The binder covered a patch of 2-C-methyl-D-erythritol 2,4-cyclodiphosphate synthase from Clostridia made up of a charged helix, the loop following it and the C-terminal tail.

Target sequence: METISAVGQDSHRFTEEEKPLYLGGVLFEGCRGLAANSDGDVVLHAITNAVSGLTGVNILGEAADALCRKGITDSAVYLREALNALEQKNMQLRHISLSLECKAPKISPKTEEMRLRIAELCGISPERIGITATSGEGLTEFGRGEGIAVICVVTASAGSEYNRNGKGNGGFI

Starting minibinder, 80 residues: QFYFDFDDYDDPEDLLRAMIDYARELRDSGEASDREKRRFARRAMRRFADAEEEAREDGDEELRELIFKLFREFADIVFN

Co-folded model of the target and the binder:
């Protein structure tokens, strides 16, 4: 069994427009949203970019633009496209590590909801999803409240054994 | 064939527990295809996520904690 890892990142400024804030597919009530043509879910974007790093298939460029032109702005759809490419390469996602930098909102109160939603979207155990956050002591514009930055590391396994029947983890997915 | 009626339950806890029981049946049976198992699991995980969101909107912290515990149990069956 071969394991490979990739990193992806994304960041967005907060917007003055009335727009909901979604992080990891979870609504953060009473918070400023992020400026983007999509729903602005910077967490799902970072995961999408990290998965693209495993596959070499860039989703958030031309493919996401095409979806946006069709009116599809849900970042879970972009993530699904990246995960489809991963499956086509016979790789299985094994672990997701997320590091957020922002002053607000506080992330820790919603990490369990985020882990549940990301587990649902990615088809992996919530135990394999790690979420950490920091303000970085206010040393960056993200820590000063201008926006949110996310770094994501994903680990996948590859090999013909997983391709044959999906039995490599003992479960039935 | 194998069939689970996601709409046959009024109480969210009853649905979640039924999905767990059915997941065990699918794991143990050996007759359902991998595609059928994956389809059920994806729909069930969506129902866990929806139930958590609704409990959160209702301010029902006790139910939310139960949903997280049941989801871990479900995930152990499906992924481990």

Binder helices 2 and 3 lay against the target's E112–E120 stretch, helix 3 covered its G123–E127 loop, and all three helices met its tail at F172 or I173. Structures and binding outcomes alike were computed, not measured.

## Mutant 1: E53S/F68L

E53, on helix 2, had no steady partner, while F68, on helix 3, lay against target E112, E113 and L116. The edits rendered the binder far less sticky in the prediction. No reliable pose emerged, and neither edit could be blamed alone.

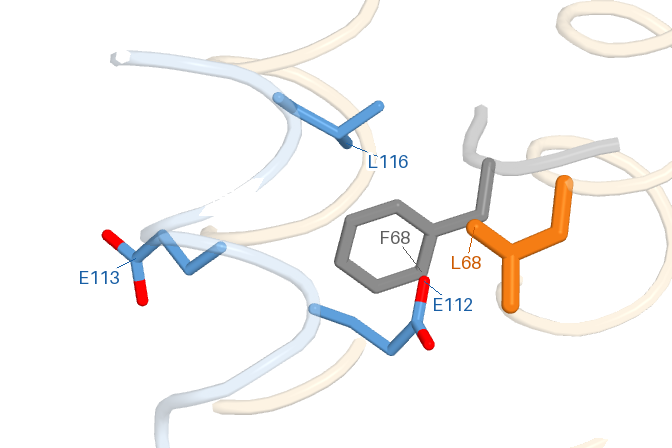
F68L near target E112, E113 and L116, with the old side chain gray, the new one orange and target residues blue. Each close-up shows one of several predicted models, with close polar atoms joined by dashes; the discussion ignores those that don't recur across predictions.

## Mutant 2: R27Y/V78Y

R27, on helix 1, touched target F172. V78, on helix 3, met target F172 and I173 through packing and backbone hydrogen bonds. Modelled with the target, this mutant seemed a much weaker binder. Its placement was uncertain, perhaps because the tyrosines crowded the tail.

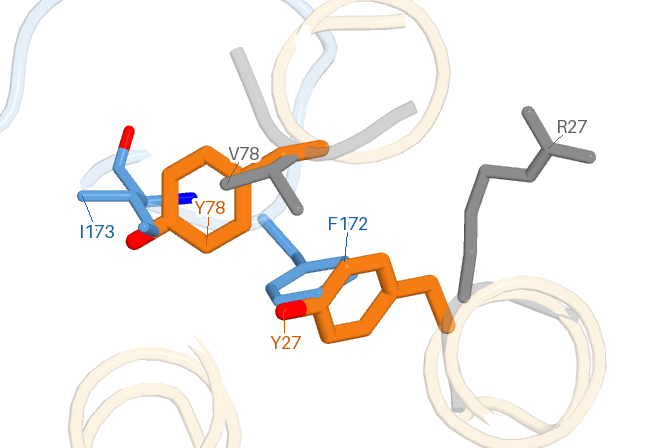
R27Y/V78Y laid onto the earlier pose, beside target F172 and I173.

## Mutant 3: E52S/F68L/A75S

E52, on helix 2, lay against target L116 and the like-charged E113. F68 covered target E112, E113 and L116, and A75, on helix 3, touched target P126. With these edits in place, predicted binding rose sharply, and all three were carried forward.

The pose shifted. S52 met target R117 and hydrogen-bonded to E120, L68 rested on target L116 and R117, and S75 stayed on target P126. Binder L26 and A41 also gained contact with target F172. Relief of charge repulsion may have helped, though no edit was isolated. F68L had also appeared in mutant 1, so the accompanying edits evidently mattered.

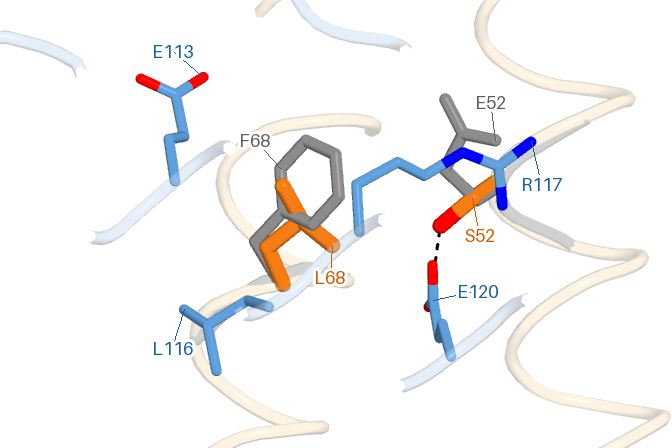
E52S/F68L near target E113, L116, R117 and E120, with the old binder laid onto the new pose.

## Mutant 4: R46Y

R46, on helix 2, had no consistent contact in the new pose. If tested, R46Y was expected to come out behind the best design so far. The tyrosine only grazed target R80, and binder E53 lost its salt bridge to that residue. Binder E57 also approached the like-charged target D74, so the cost may have been indirect.

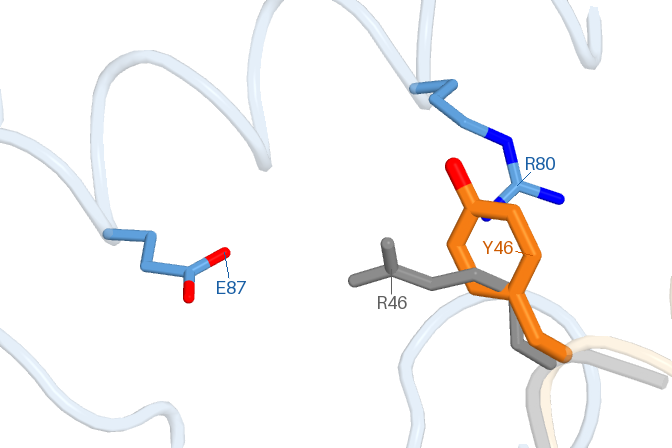
R46Y beside target R80 and E87.

## Mutant 5: A41F/V78L

A41, on helix 2, nestled against target F172 and I173, whose backbone V78 hydrogen-bonded. The edits were predicted to make the binder much less sticky. No dependable complex formed, suggesting little spare room around the tail.

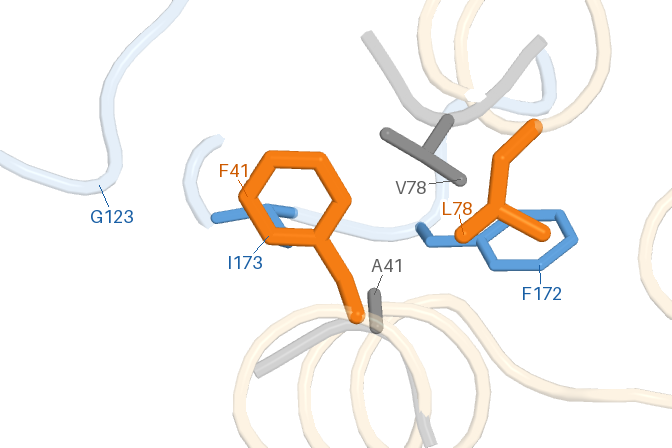
A41F/V78L laid onto the earlier pose, near target G123, F172 and I173.

## Mutant 6: L68Y/F71T

L68 contacted target L116 and R117, and its helix 3 neighbour F71 covered target L116, A119 and E120. The modelled mutant appeared to bind far more weakly. It had no clear pose; stripping the ring from position 71 or crowding position 68 could each have disrupted the packing.

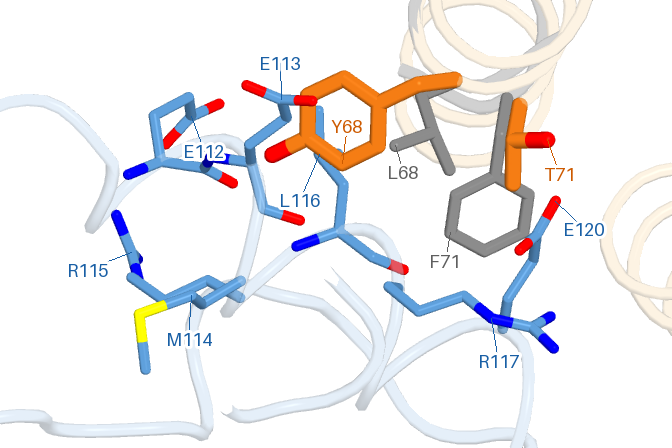
L68Y/F71T laid onto the earlier pose, facing target L116, R117 and E120.

## Mutant 7: A41Y/F71R/F79W

A41 touched the target's tail and F71 its helix, while F79, on helix 3, lay against target I124, S125 and I173. With these edits, computed binding fell steeply. The binder could not be placed reliably. Extra bulk by the tail and a charge replacing a hydrophobic contact were both plausible causes.

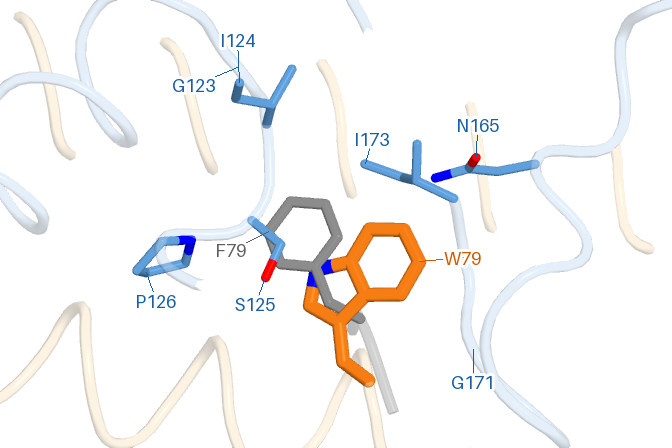
F79W laid onto the earlier pose, near target I124, S125 and I173.

## Mutant 8: A51V/E53D/E61R

A51, on helix 2, had no steady contact. E53 formed a salt bridge with target R80 near D74, and E61, on helix 3, sat near target E29. This mutant was expected to finish far behind the best design so far.

V51 still had no partner, D53 paired with target R80 and R117 while remaining near D74, and R61 brushed target E29. Binder S52 lost its packing against target R117, but the contacts did not explain so large a drop.

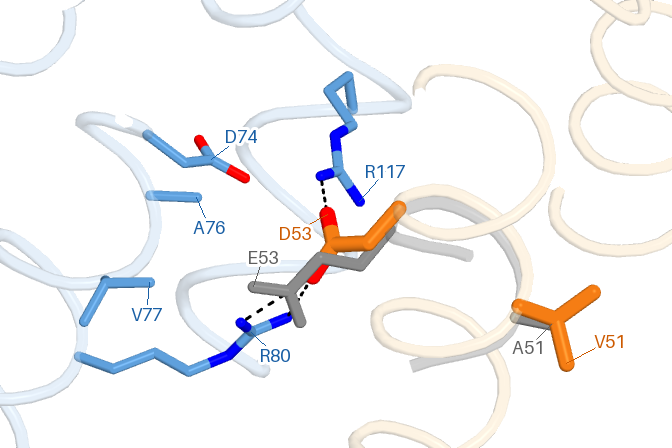
A51V/E53D with target D74, R80 and R117.

## Mutant 9: R38F/V78P/F79Q

R38, on helix 2, skimmed target N163, F172 and I173. V78 bonded to the tail's backbone, and F79 spanned loop and tail. The edits left the modelled binder far less sticky, with no settled pose. Proline lacks a backbone NH and glutamine is polar, so either might have loosened the hold on the tail.

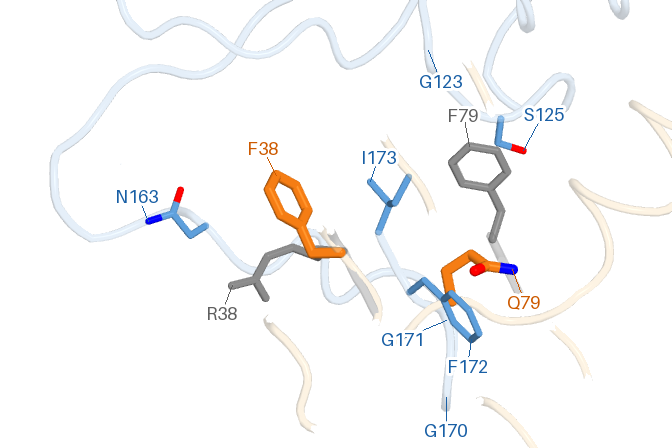
R38F/F79Q laid onto the earlier pose, near target S125, N163, F172 and I173.

## Mutant 10: R64F

R64, on helix 3, formed a salt bridge with target E113. Modelled in the complex, R64F seemed a stronger binder, and it was kept. F64 lay against target R117, while binder E53 switched its salt bridge from target R80 to R117. An aromatic ring can pack along arginine without charge repulsion, which probably outweighed the lost ion pair.

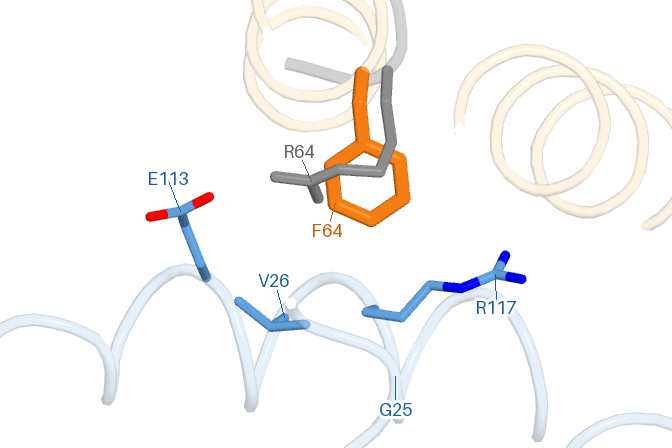
R64F beside target E113 and R117.

## Mutant 11: F40S/E53N/E61P

F40, on helix 2, grazed target F172, E53 paired with target R117, and E61 now rested on target L27. With these edits in place, predicted binding dropped sharply. No trustworthy pose remained. Losing a large hydrophobic residue or introducing proline may have disturbed the binder's own fold.

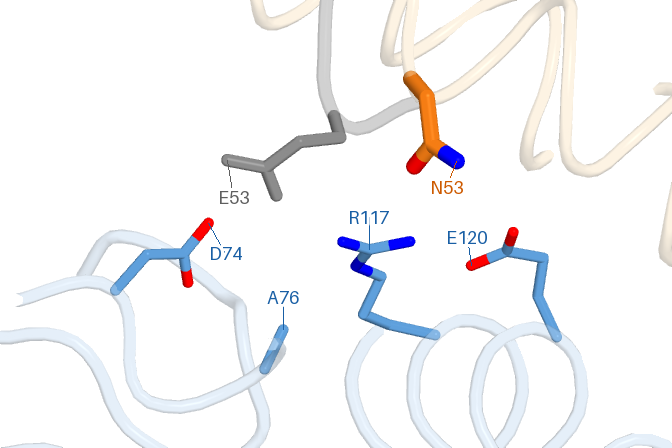
E53N near target D74, R117 and E120.

## Mutant 12: F48M/E53K/L68I

F48, on helix 2, contacted target E120, E53 paired with target R117, and L68 touched target E113, L116 and R117. If tested, the mutant was expected to trail the best design so far by a wide margin. Its pose was unresolved. Lysine might have repelled target R117, or the reshaped hydrophobic residues might have fitted poorly.

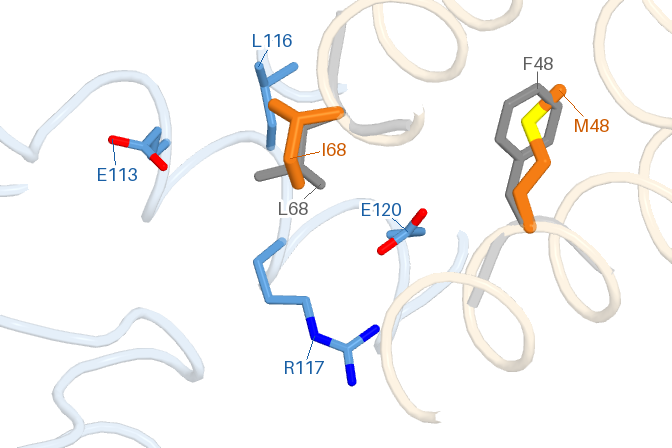
F48M/L68I laid onto the earlier pose, against target E113, L116, R117 and E120.

## Mutant 13: I77H

I77, on helix 3, made only glancing contact with target F172. I77H rendered the binder far less sticky in the calculation. Histidine brushed target G171 and F172, and the pose shifted, separating binder A41, M45 and F48 from target F172, G123 and E120, respectively. Other helix 2 contacts formed but apparently did not compensate. Isoleucine may have supported the binder's own helix packing.

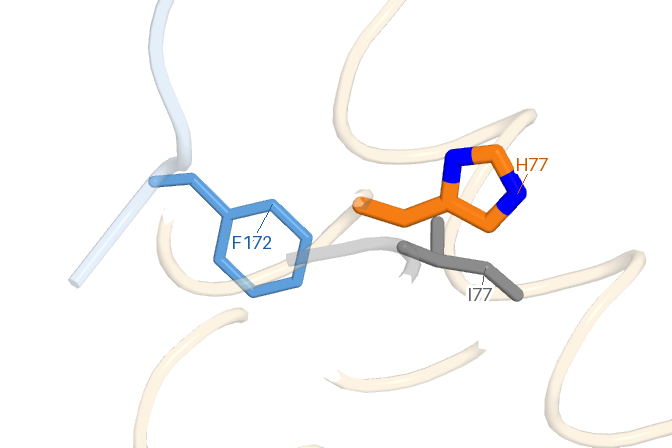
I77H beside target F172.

## Mutant 14: F40N/R46A

F40 lightly touched target F172, and R46 sat near the like-charged target R80. The modelled mutant seemed a much weaker binder and had no reliable pose. As in mutant 11, a polar residue at position 40 may have weakened the fold, though neither mutant isolated that effect.

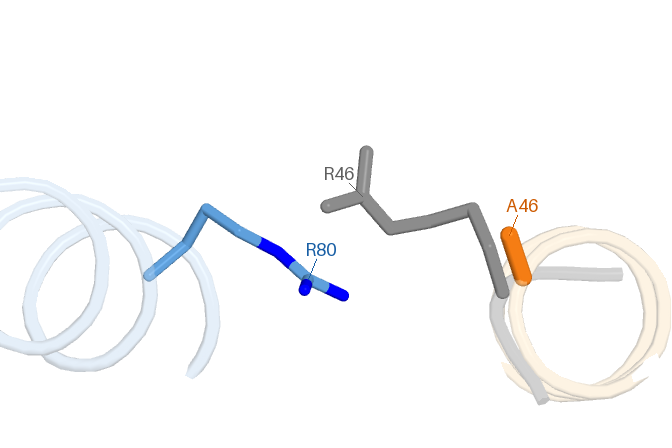
R46A laid onto the earlier pose, near target R80.

## Mutant 15: E53S/E61H

E53 paired with target R117 but lay near the acidic D74, and E61 contacted target L27. With both edits in place, predicted binding rose, and both were kept.

S53 hydrogen-bonded to target R117, while H61 only skimmed target L27. Binder A49 gained contact with target L121, and binder R56 settled against target D74, which binder E57 no longer approached. Less repulsion around that aspartate may have helped. E53S had also been part of the unfavorable mutant 1, so any benefit probably depended on context.

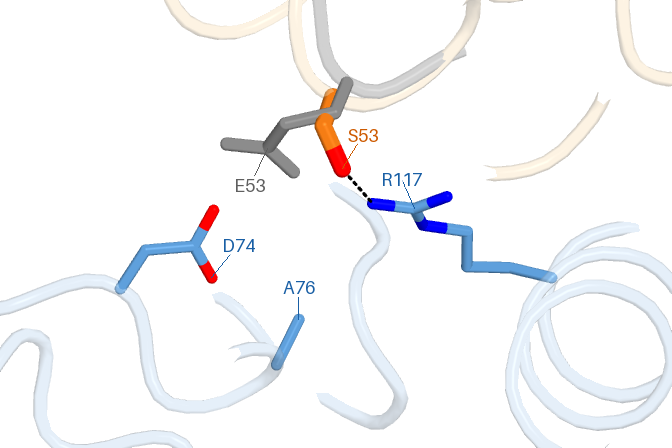
E53S near target D74, A76 and R117.

## The resulting design

The best design overall carried E52S/E53S/E61H/R64F/F68L/A75S and was predicted to bind far better than the start, with a confidently modelled interface.

Final sequence: QFYFDFDDYDDPEDLLRAMIDYARELRDSGEASDREKRRFARRAMRRFADASSEAREDGDHELFELILKLFREFSDIVFN

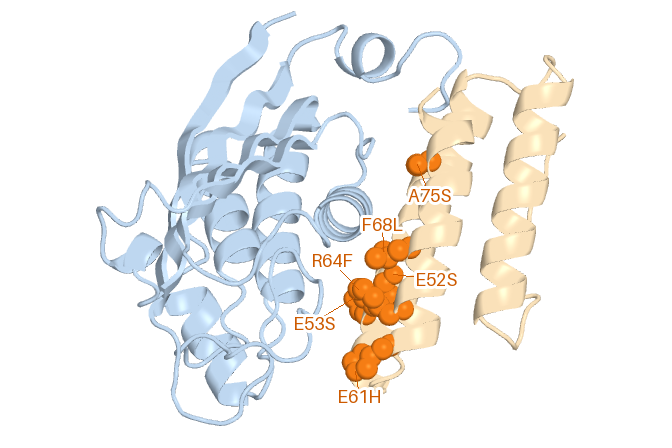
The final complex, with the target pale blue, the binder pale orange and side chains differing from the start as orange spheres.

Along the target's helix, the predictions favored hydrophobic binder residues: F64 against target R117, the only gain isolated by a single edit, alongside F48, L68 and F71. Small, neutral hydrogen-bonding residues at binder positions 52 and 53 suited target E120 and R117. Binder R56 supplied salt bridges to target D39 and D74, and binder R72 to target E112 and E127.

At the loop and tail, the favored binder had small residues at 41 and 75, V78 bonded to the backbone of target F172, and F79 spanning both segments. The predictions argued against R46Y and I77H. Less certainly, since the edits came in groups, they also disfavored added bulk at 41 or 78, helical prolines, and polar replacements for F40, F71 or F79.